Interviewer: A histidine on a strand of B9 domain-containing protein 1 offers a binder both a ring to lean on and hydrogen-bonding partners. That protein is our target, with this sequence: MSDGTFLVSLTGQIESVDILAPSGSAWHCKYEFVTGPDWKIIGGLEAGVSQTSNVVVNGALVVFNLPIEINFKSTNLYGWPQIVVSVYRGVQLEGYGRAHMPLRPGMHRVDVALGKPQASSLLGYMGAFFGYQPELLQPKMLATTAGNHLIQMLSHGEVRISVNVVMQGVRSLGYDFGRGKD

The starting minibinder has 73 residues: SIRRPIFFIFEIGLDDGELEVNVRFDADGEESVTAFLNDLEVDADDLSPENRALYDAAVASARAQFEAMEAAQ

Co-folded model of the target and the binder:
């Protein structure tokens, strides 16, 4: 039996962002992977920056095609890798979001919800103009979690990522990936 | 115009970790839900009864908020 170490390989790209992009504007994105403390990077890039993409048509999809290649080892399924994506117009941070990498092997589409960067103003309340009212619409059970929760509504934009997941030596606690596990 | 997807992300503190429930409504209004326990994706059916109740409450809240936004159009 293995010593409980397993490997996860992620390859793919940050394809594009769907965001309100005026014609004539220039955009790029950055990413960074975040993992739990039992995860180690054994190859590839933990972070990256795209080339500039120039918008010709108002509201067009902004294409980055920023490659992702990273390899991890871990002894703990908890702390599964997340990608943090920051989307810039020129020098201005226009969108920010986080998503977990897929748990299942194979090709996946990962959609990263974008919010506006946090600020001290009313605009820092994501979704305020779309009815973000946690106490107004919260079920009673969430309220009894005694303020140990955060609700975010994110409708500012969405980053599309394609990623292929390869795992070696994974043991699922209650999950069967249908692959030869050790 | 074409509607962008809307995400409702609930980050719920637990005694021994965190439950995250992400409810996504696509441009057609179709719902998809994912849940993470300590940053590990989990099936709702594998949640403890206590955590499943929190999951169900989060989904209900997201649906109510989404319906309210639809009615305001």

Designer: That histidine is the target's His100, which meets the binder's Phe36 and Asp39, while the binder's first strand runs along the target near Gln152. Every structure here is computed, and every statement about binding is a prediction rather than a measurement.

Interviewer: What happens with Glu11 to Met, in the binder's first strand?

Designer: It is expected to reduce affinity. Glu11 touches the target's Leu150 and shares a backbone hydrogen bond with it. The methionine variant cannot be placed reliably, so the cause is unclear.

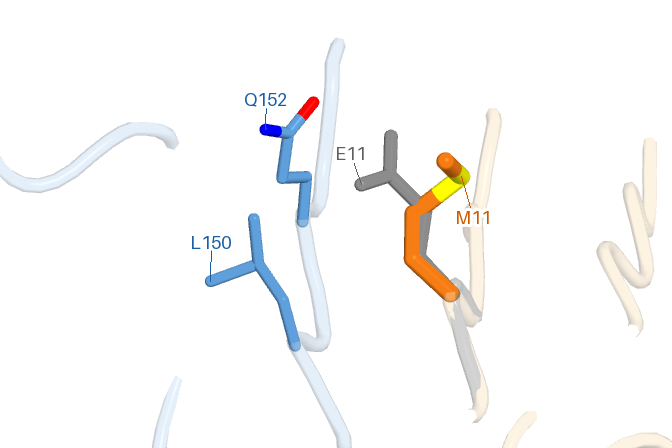
Glu11 to Met near the target's Leu150 and Gln152, with the old side chain gray, the new one orange and target residues blue. These views use one predicted model apiece and draw its polar contacts as dashes; the text counts only contacts that most of the models share.

Interviewer: And Leu40 to Ile with Glu41 to Asp, in a binder loop?

Designer: Reduced affinity is expected again. Leu40 nestles against the target's Leu77, Tyr78 and Leu103, and Glu41 also touches Leu103. Altered branching or shorter reach may spoil that fit, but neither mutation is isolated.

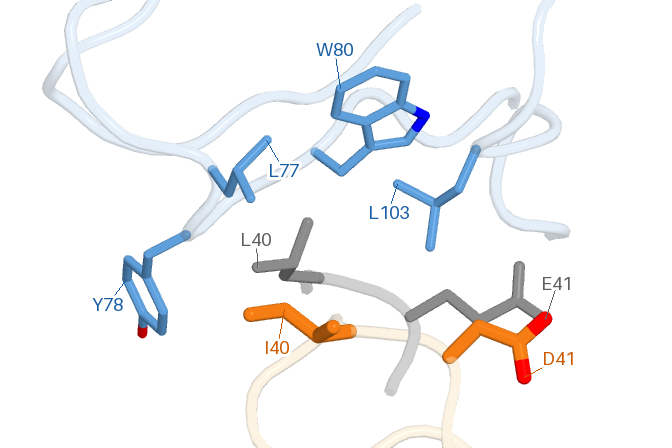
Leu40 to Ile and Glu41 to Asp beside the target's Leu77, Tyr78 and Leu103.

Interviewer: What about Phe36 to Tyr, in the third strand, with Glu41 to Leu?

Designer: This pair is also expected to reduce affinity. Phe36 rests on the target's His100, where an added hydroxyl might fit poorly. With no dependable model of the complex, the leucine could equally be responsible.

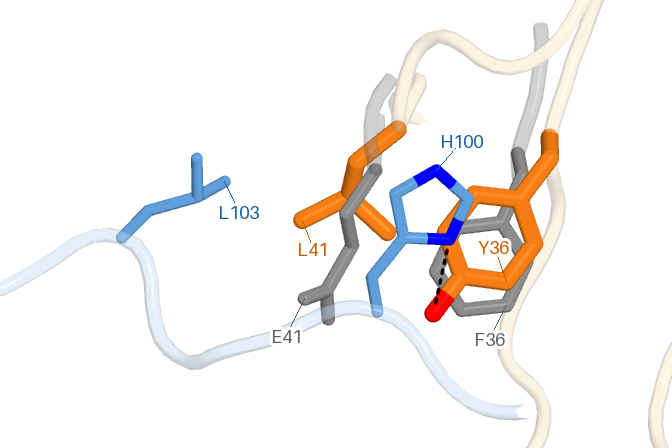
Phe36 to Tyr and Glu41 to Leu with the target's His100 and Leu103.

Interviewer: Arg4 to Gln, in the opening loop, with Glu41 to Phe?

Designer: Predicted affinity falls, so the starting design remains the current lead. Arg4 forms a salt bridge with the target's Asp18 and touches its Ile19 and Leu20. Glutamine lacks that charge, though the bulky phenylalanine may matter too.

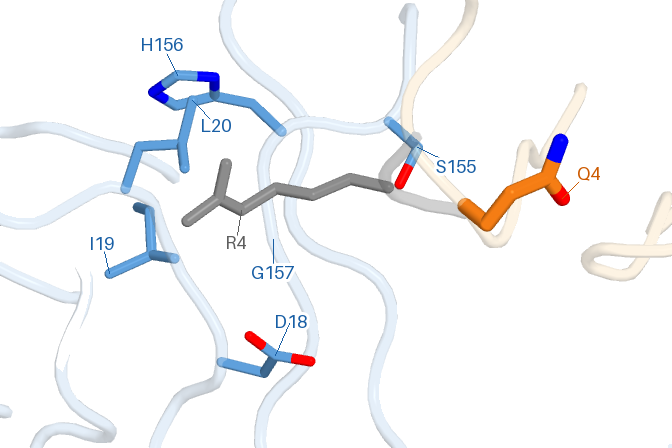
Arg4 to Gln near the target's Asp18, Ile19 and Leu20.

Interviewer: How about Arg24 to Val in the second strand and Ala53 to Tyr in the helix?

Designer: Expected affinity is about unchanged, and neither is kept. Valine gives up salt bridges to the target's Asp111 and Glu158 but escapes the like charge of its Arg109. Position 53 trades the target's Met141 for Gln138 as the binder shifts. Gains and losses may cancel.

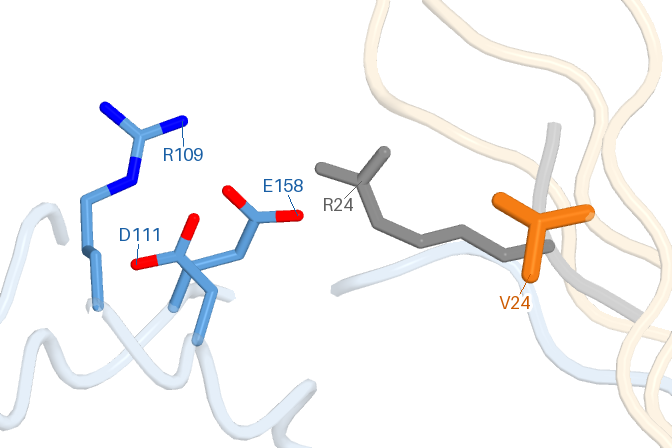
Arg24 to Val with the target's Arg109, Asp111 and Glu158.

Interviewer: What do Ile6 to Val and Glu11 to Gly do in the first strand?

Designer: Together they are expected to enhance affinity, and both enter the current lead. Position 6 moves from the target's Met153 to Leu154, while position 11 leaves its Leu150 and just grazes His149. The binder's Phe7 gains a backbone hydrogen bond to Met153, although Arg4 loses its salt bridge. The strand seems to find a better alignment, but neither mutation can be credited alone.

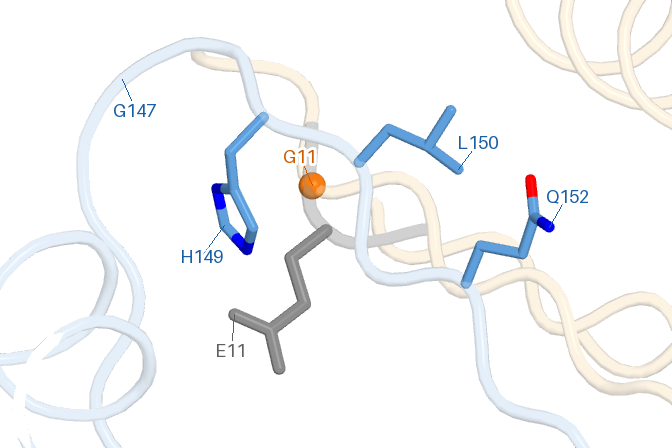
Glu11 to Gly near the target's His149 and Leu150.

Interviewer: And Phe10 to Tyr, on the same strand?

Designer: It is expected to leave affinity much the same, so it is not adopted. Either ring lies against the target's Leu150. New contacts elsewhere, including a backbone hydrogen bond from the binder's Asp39 to the target's Trp80, bring no clear benefit.

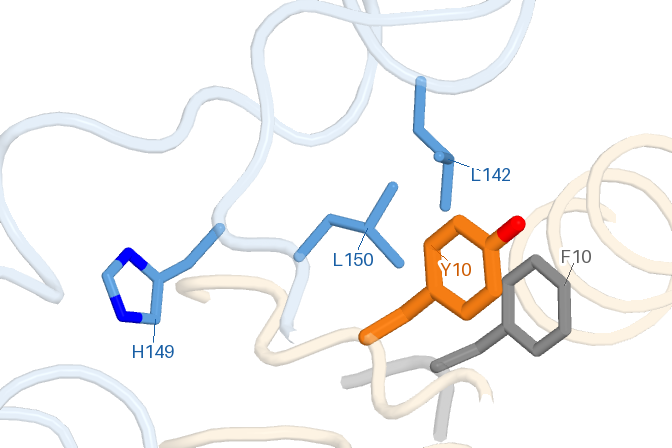
Phe10 to Tyr with the target's Leu142, His149 and Leu150.

Interviewer: What of Phe7 to Lys, with Glu18 to Arg in the second strand?

Designer: Enhanced affinity is expected, and both carry forward. Lys7 keeps phenylalanine's contact with the target's Ala113 but loses those with Ser155 and Met153. Glu18 has no steady partner, whereas Arg18 hydrogen-bonds to the target's His149, despite lying near its positive Arg98. The binder also shifts, restoring Arg4's salt bridge. Any of these changes could contribute.

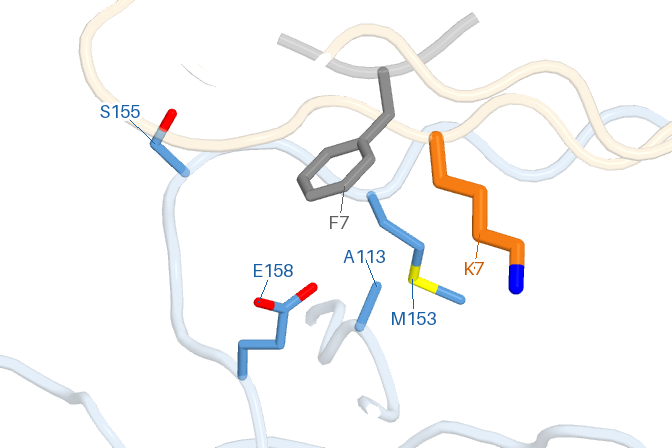
Phe7 to Lys near the target's Ala113, Met153, Ser155 and Glu158.

Interviewer: Ile9 to Phe with Leu40 to Val?

Designer: That is expected to reduce affinity sharply. Ile9 pairs its backbone with the target's Ile151, and Leu40 sits in the hydrophobic patch around the target's Tyr78. A larger ring might disturb the strand, or valine might underfill the patch, but no trustworthy bound arrangement emerges to say which.

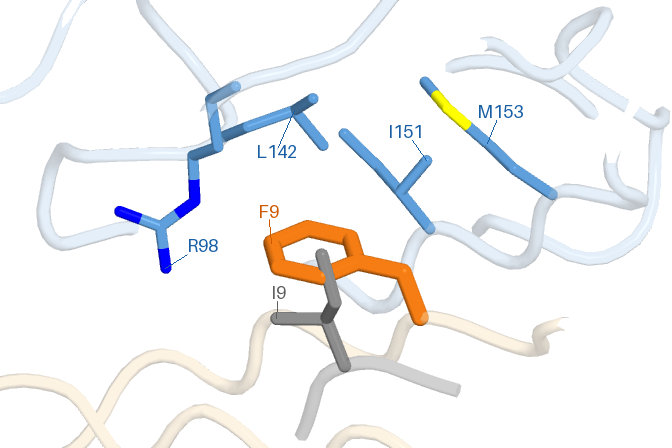
Ile9 to Phe among the target's Arg98, Leu142, Ile151 and Met153.

Interviewer: This round repeats Phe10 to Tyr, now on the current lead. How does it fare?

Designer: Here it is expected to enhance affinity, and it stays. The ring touches the target's Leu150 before and after, so that contact does not explain the gain. The binder repositions, and the contrast with the earlier round suggests that tyrosine's value depends on the surrounding sequence.

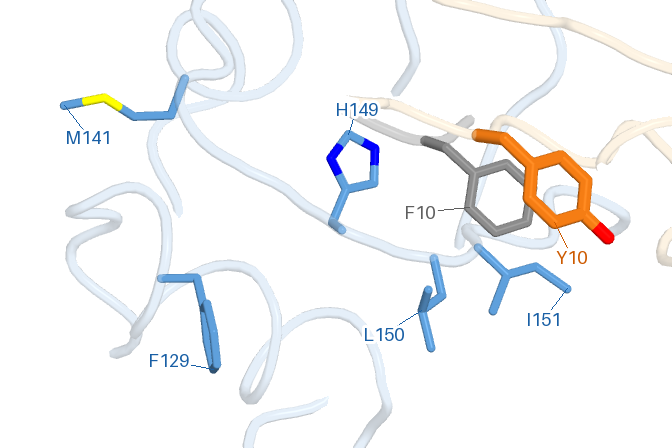
Phe10 to Tyr near the target's His149, Leu150 and Ile151.

Interviewer: What about Phe36 to Leu alone?

Designer: A large reduction in affinity is expected. Phe36 lies on the target's His100, and leucine keeps the hydrophobic character without the flat ring. Aromatic shape therefore probably matters, although the earlier variant containing tyrosine shows that a ring is no guarantee.

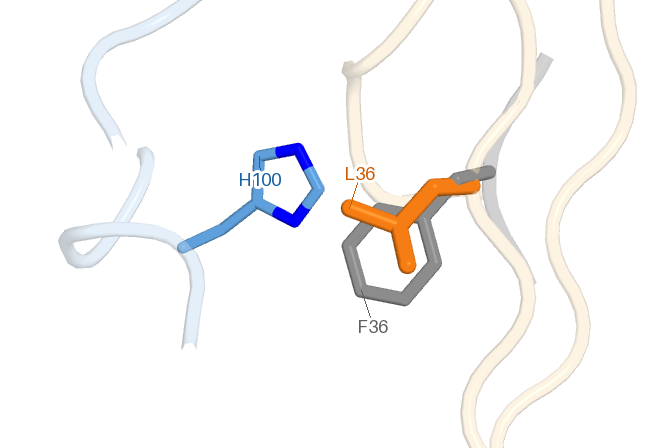
Phe36 to Leu beside the target's His100.

Interviewer: And Arg4 to Ile, with Leu37 to Ile in the third strand?

Designer: They are expected to enhance affinity, and both join the current lead. By now Arg4 only skims the target, whereas Ile4 settles against its Gly157. Position 37 brushes the target's Tyr78 either way. The binder's Lys7 and Ile9 gain contact with the target's Leu154, and Ile12 with its His149. A snugger first strand may explain the pair's benefit.

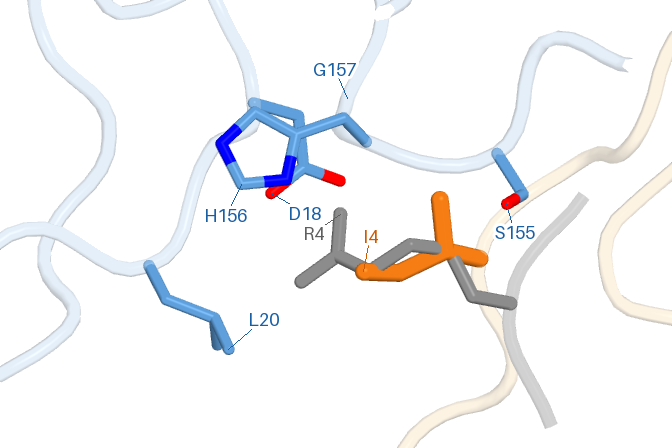
Arg4 to Ile near the target's Asp18, Leu20 and Gly157.

Interviewer: How do Phe8 to His and Ala58 to Glu turn out?

Designer: Expected affinity drops steeply. Phe8 covers the target's Leu150 and Met153, while Ala58, in the helix, has no lasting contact. A more polar ring plausibly suits those greasy partners less well, though glutamate could also unsettle the binder's fold.

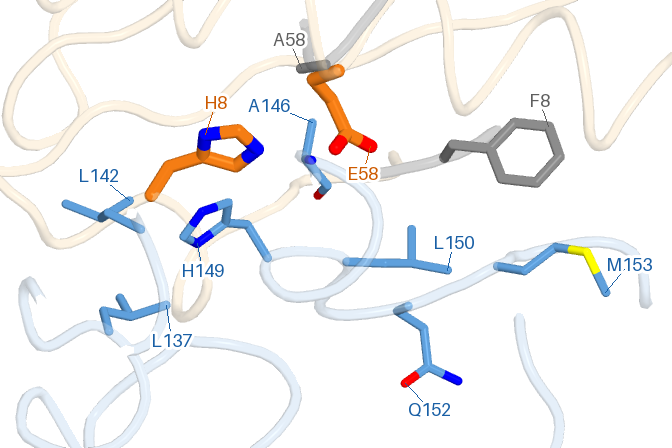
Phe8 to His and Ala58 to Glu with target residues including Leu150 and Met153.

Interviewer: Leu40 to Asp?

Designer: It is expected to reduce affinity greatly. A short, charged side chain replaces the leucine against the target's Leu77, Tyr78 and Leu103. That probably sacrifices hydrophobic contact and adds the cost of pulling a charge out of water.

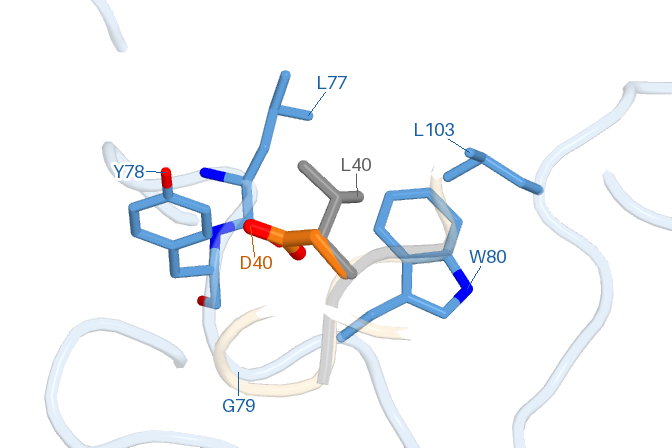
Leu40 to Asp near the target's Leu77, Tyr78 and Leu103.

Interviewer: What follows from Ile9 to Val with Arg18 to Glu?

Designer: Strongly reduced affinity is expected. Ile9 now touches the target's Ile151 and Leu154 and pairs with the backbone of its Ile151 and Gln152, so trimming it may loosen the strand. Glutamate would seem a better neighbor than arginine for the target's Arg98, but that does not rescue the pair.

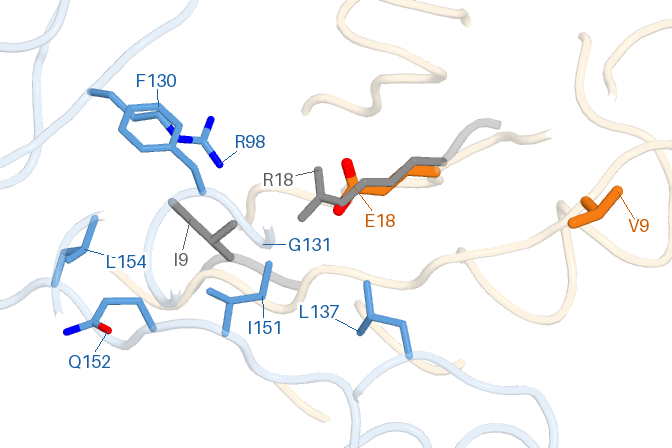
Ile9 to Val and Arg18 to Glu with the target's Arg98, Ile151, Gln152 and Leu154.

Interviewer: And Arg24 to Glu with Asp39 to Asn?

Designer: These are expected to reduce affinity by a wide margin. Glutamate would face the target's acidic Asp111 and Glu158, which arginine bridges. In the binder's loop, Asp39 hydrogen-bonds to the target's Gln82 and His100, and asparagine changes both its charge and its bonding pattern. Either mutation could be responsible.

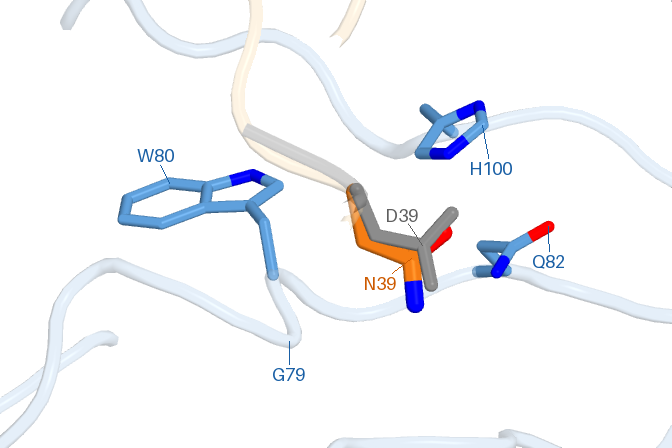
Asp39 to Asn among the target's Gly79, Trp80, Gln82 and His100.

Interviewer: Which design comes out best overall?

Designer: The one carrying Arg4 to Ile, Ile6 to Val, Phe7 to Lys, Phe10 to Tyr, Glu11 to Gly, Glu18 to Arg and Leu37 to Ile. Its interface is confidently modelled, and its expected affinity is far above that of the start. Its sequence is: SIRIPVKFIYGIGLDDGRLEVNVRFDADGEESVTAFINDLEVDADDLSPENRALYDAAVASARAQFEAMEAAQ

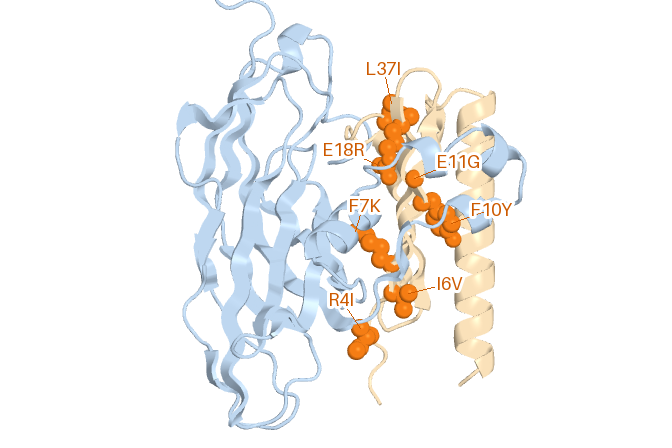
The whole final complex, with the target pale blue, the binder pale orange and side chains that differ from the start as orange spheres.

Interviewer: So what does this target want from a binder?

Designer: The predictions favor a strand that pairs with the target's backbone between His149 and Leu154, with hydrophobic Phe8 and Ile9 and, in this setting, Tyr10. Small Gly11, Val6, Lys7 and nonpolar Ile4 suit that arrangement, though each arrives with another mutation.

They also favor the binder's Phe36 ring on the target's His100 and its Leu40 against the target's Leu77, Tyr78 and Leu103, both supported by single mutations. Less directly, they support the binder's Asp39 for hydrogen bonds to the target's Gln82 and His100. Arg24 complements the target's Asp111 and Glu158, though one variant does about as well without it. They argue against losing the ring at binder position 36 or placing an acid at 40 and, more tentatively, against resizing 9, making 8 polar or making 24 acidic.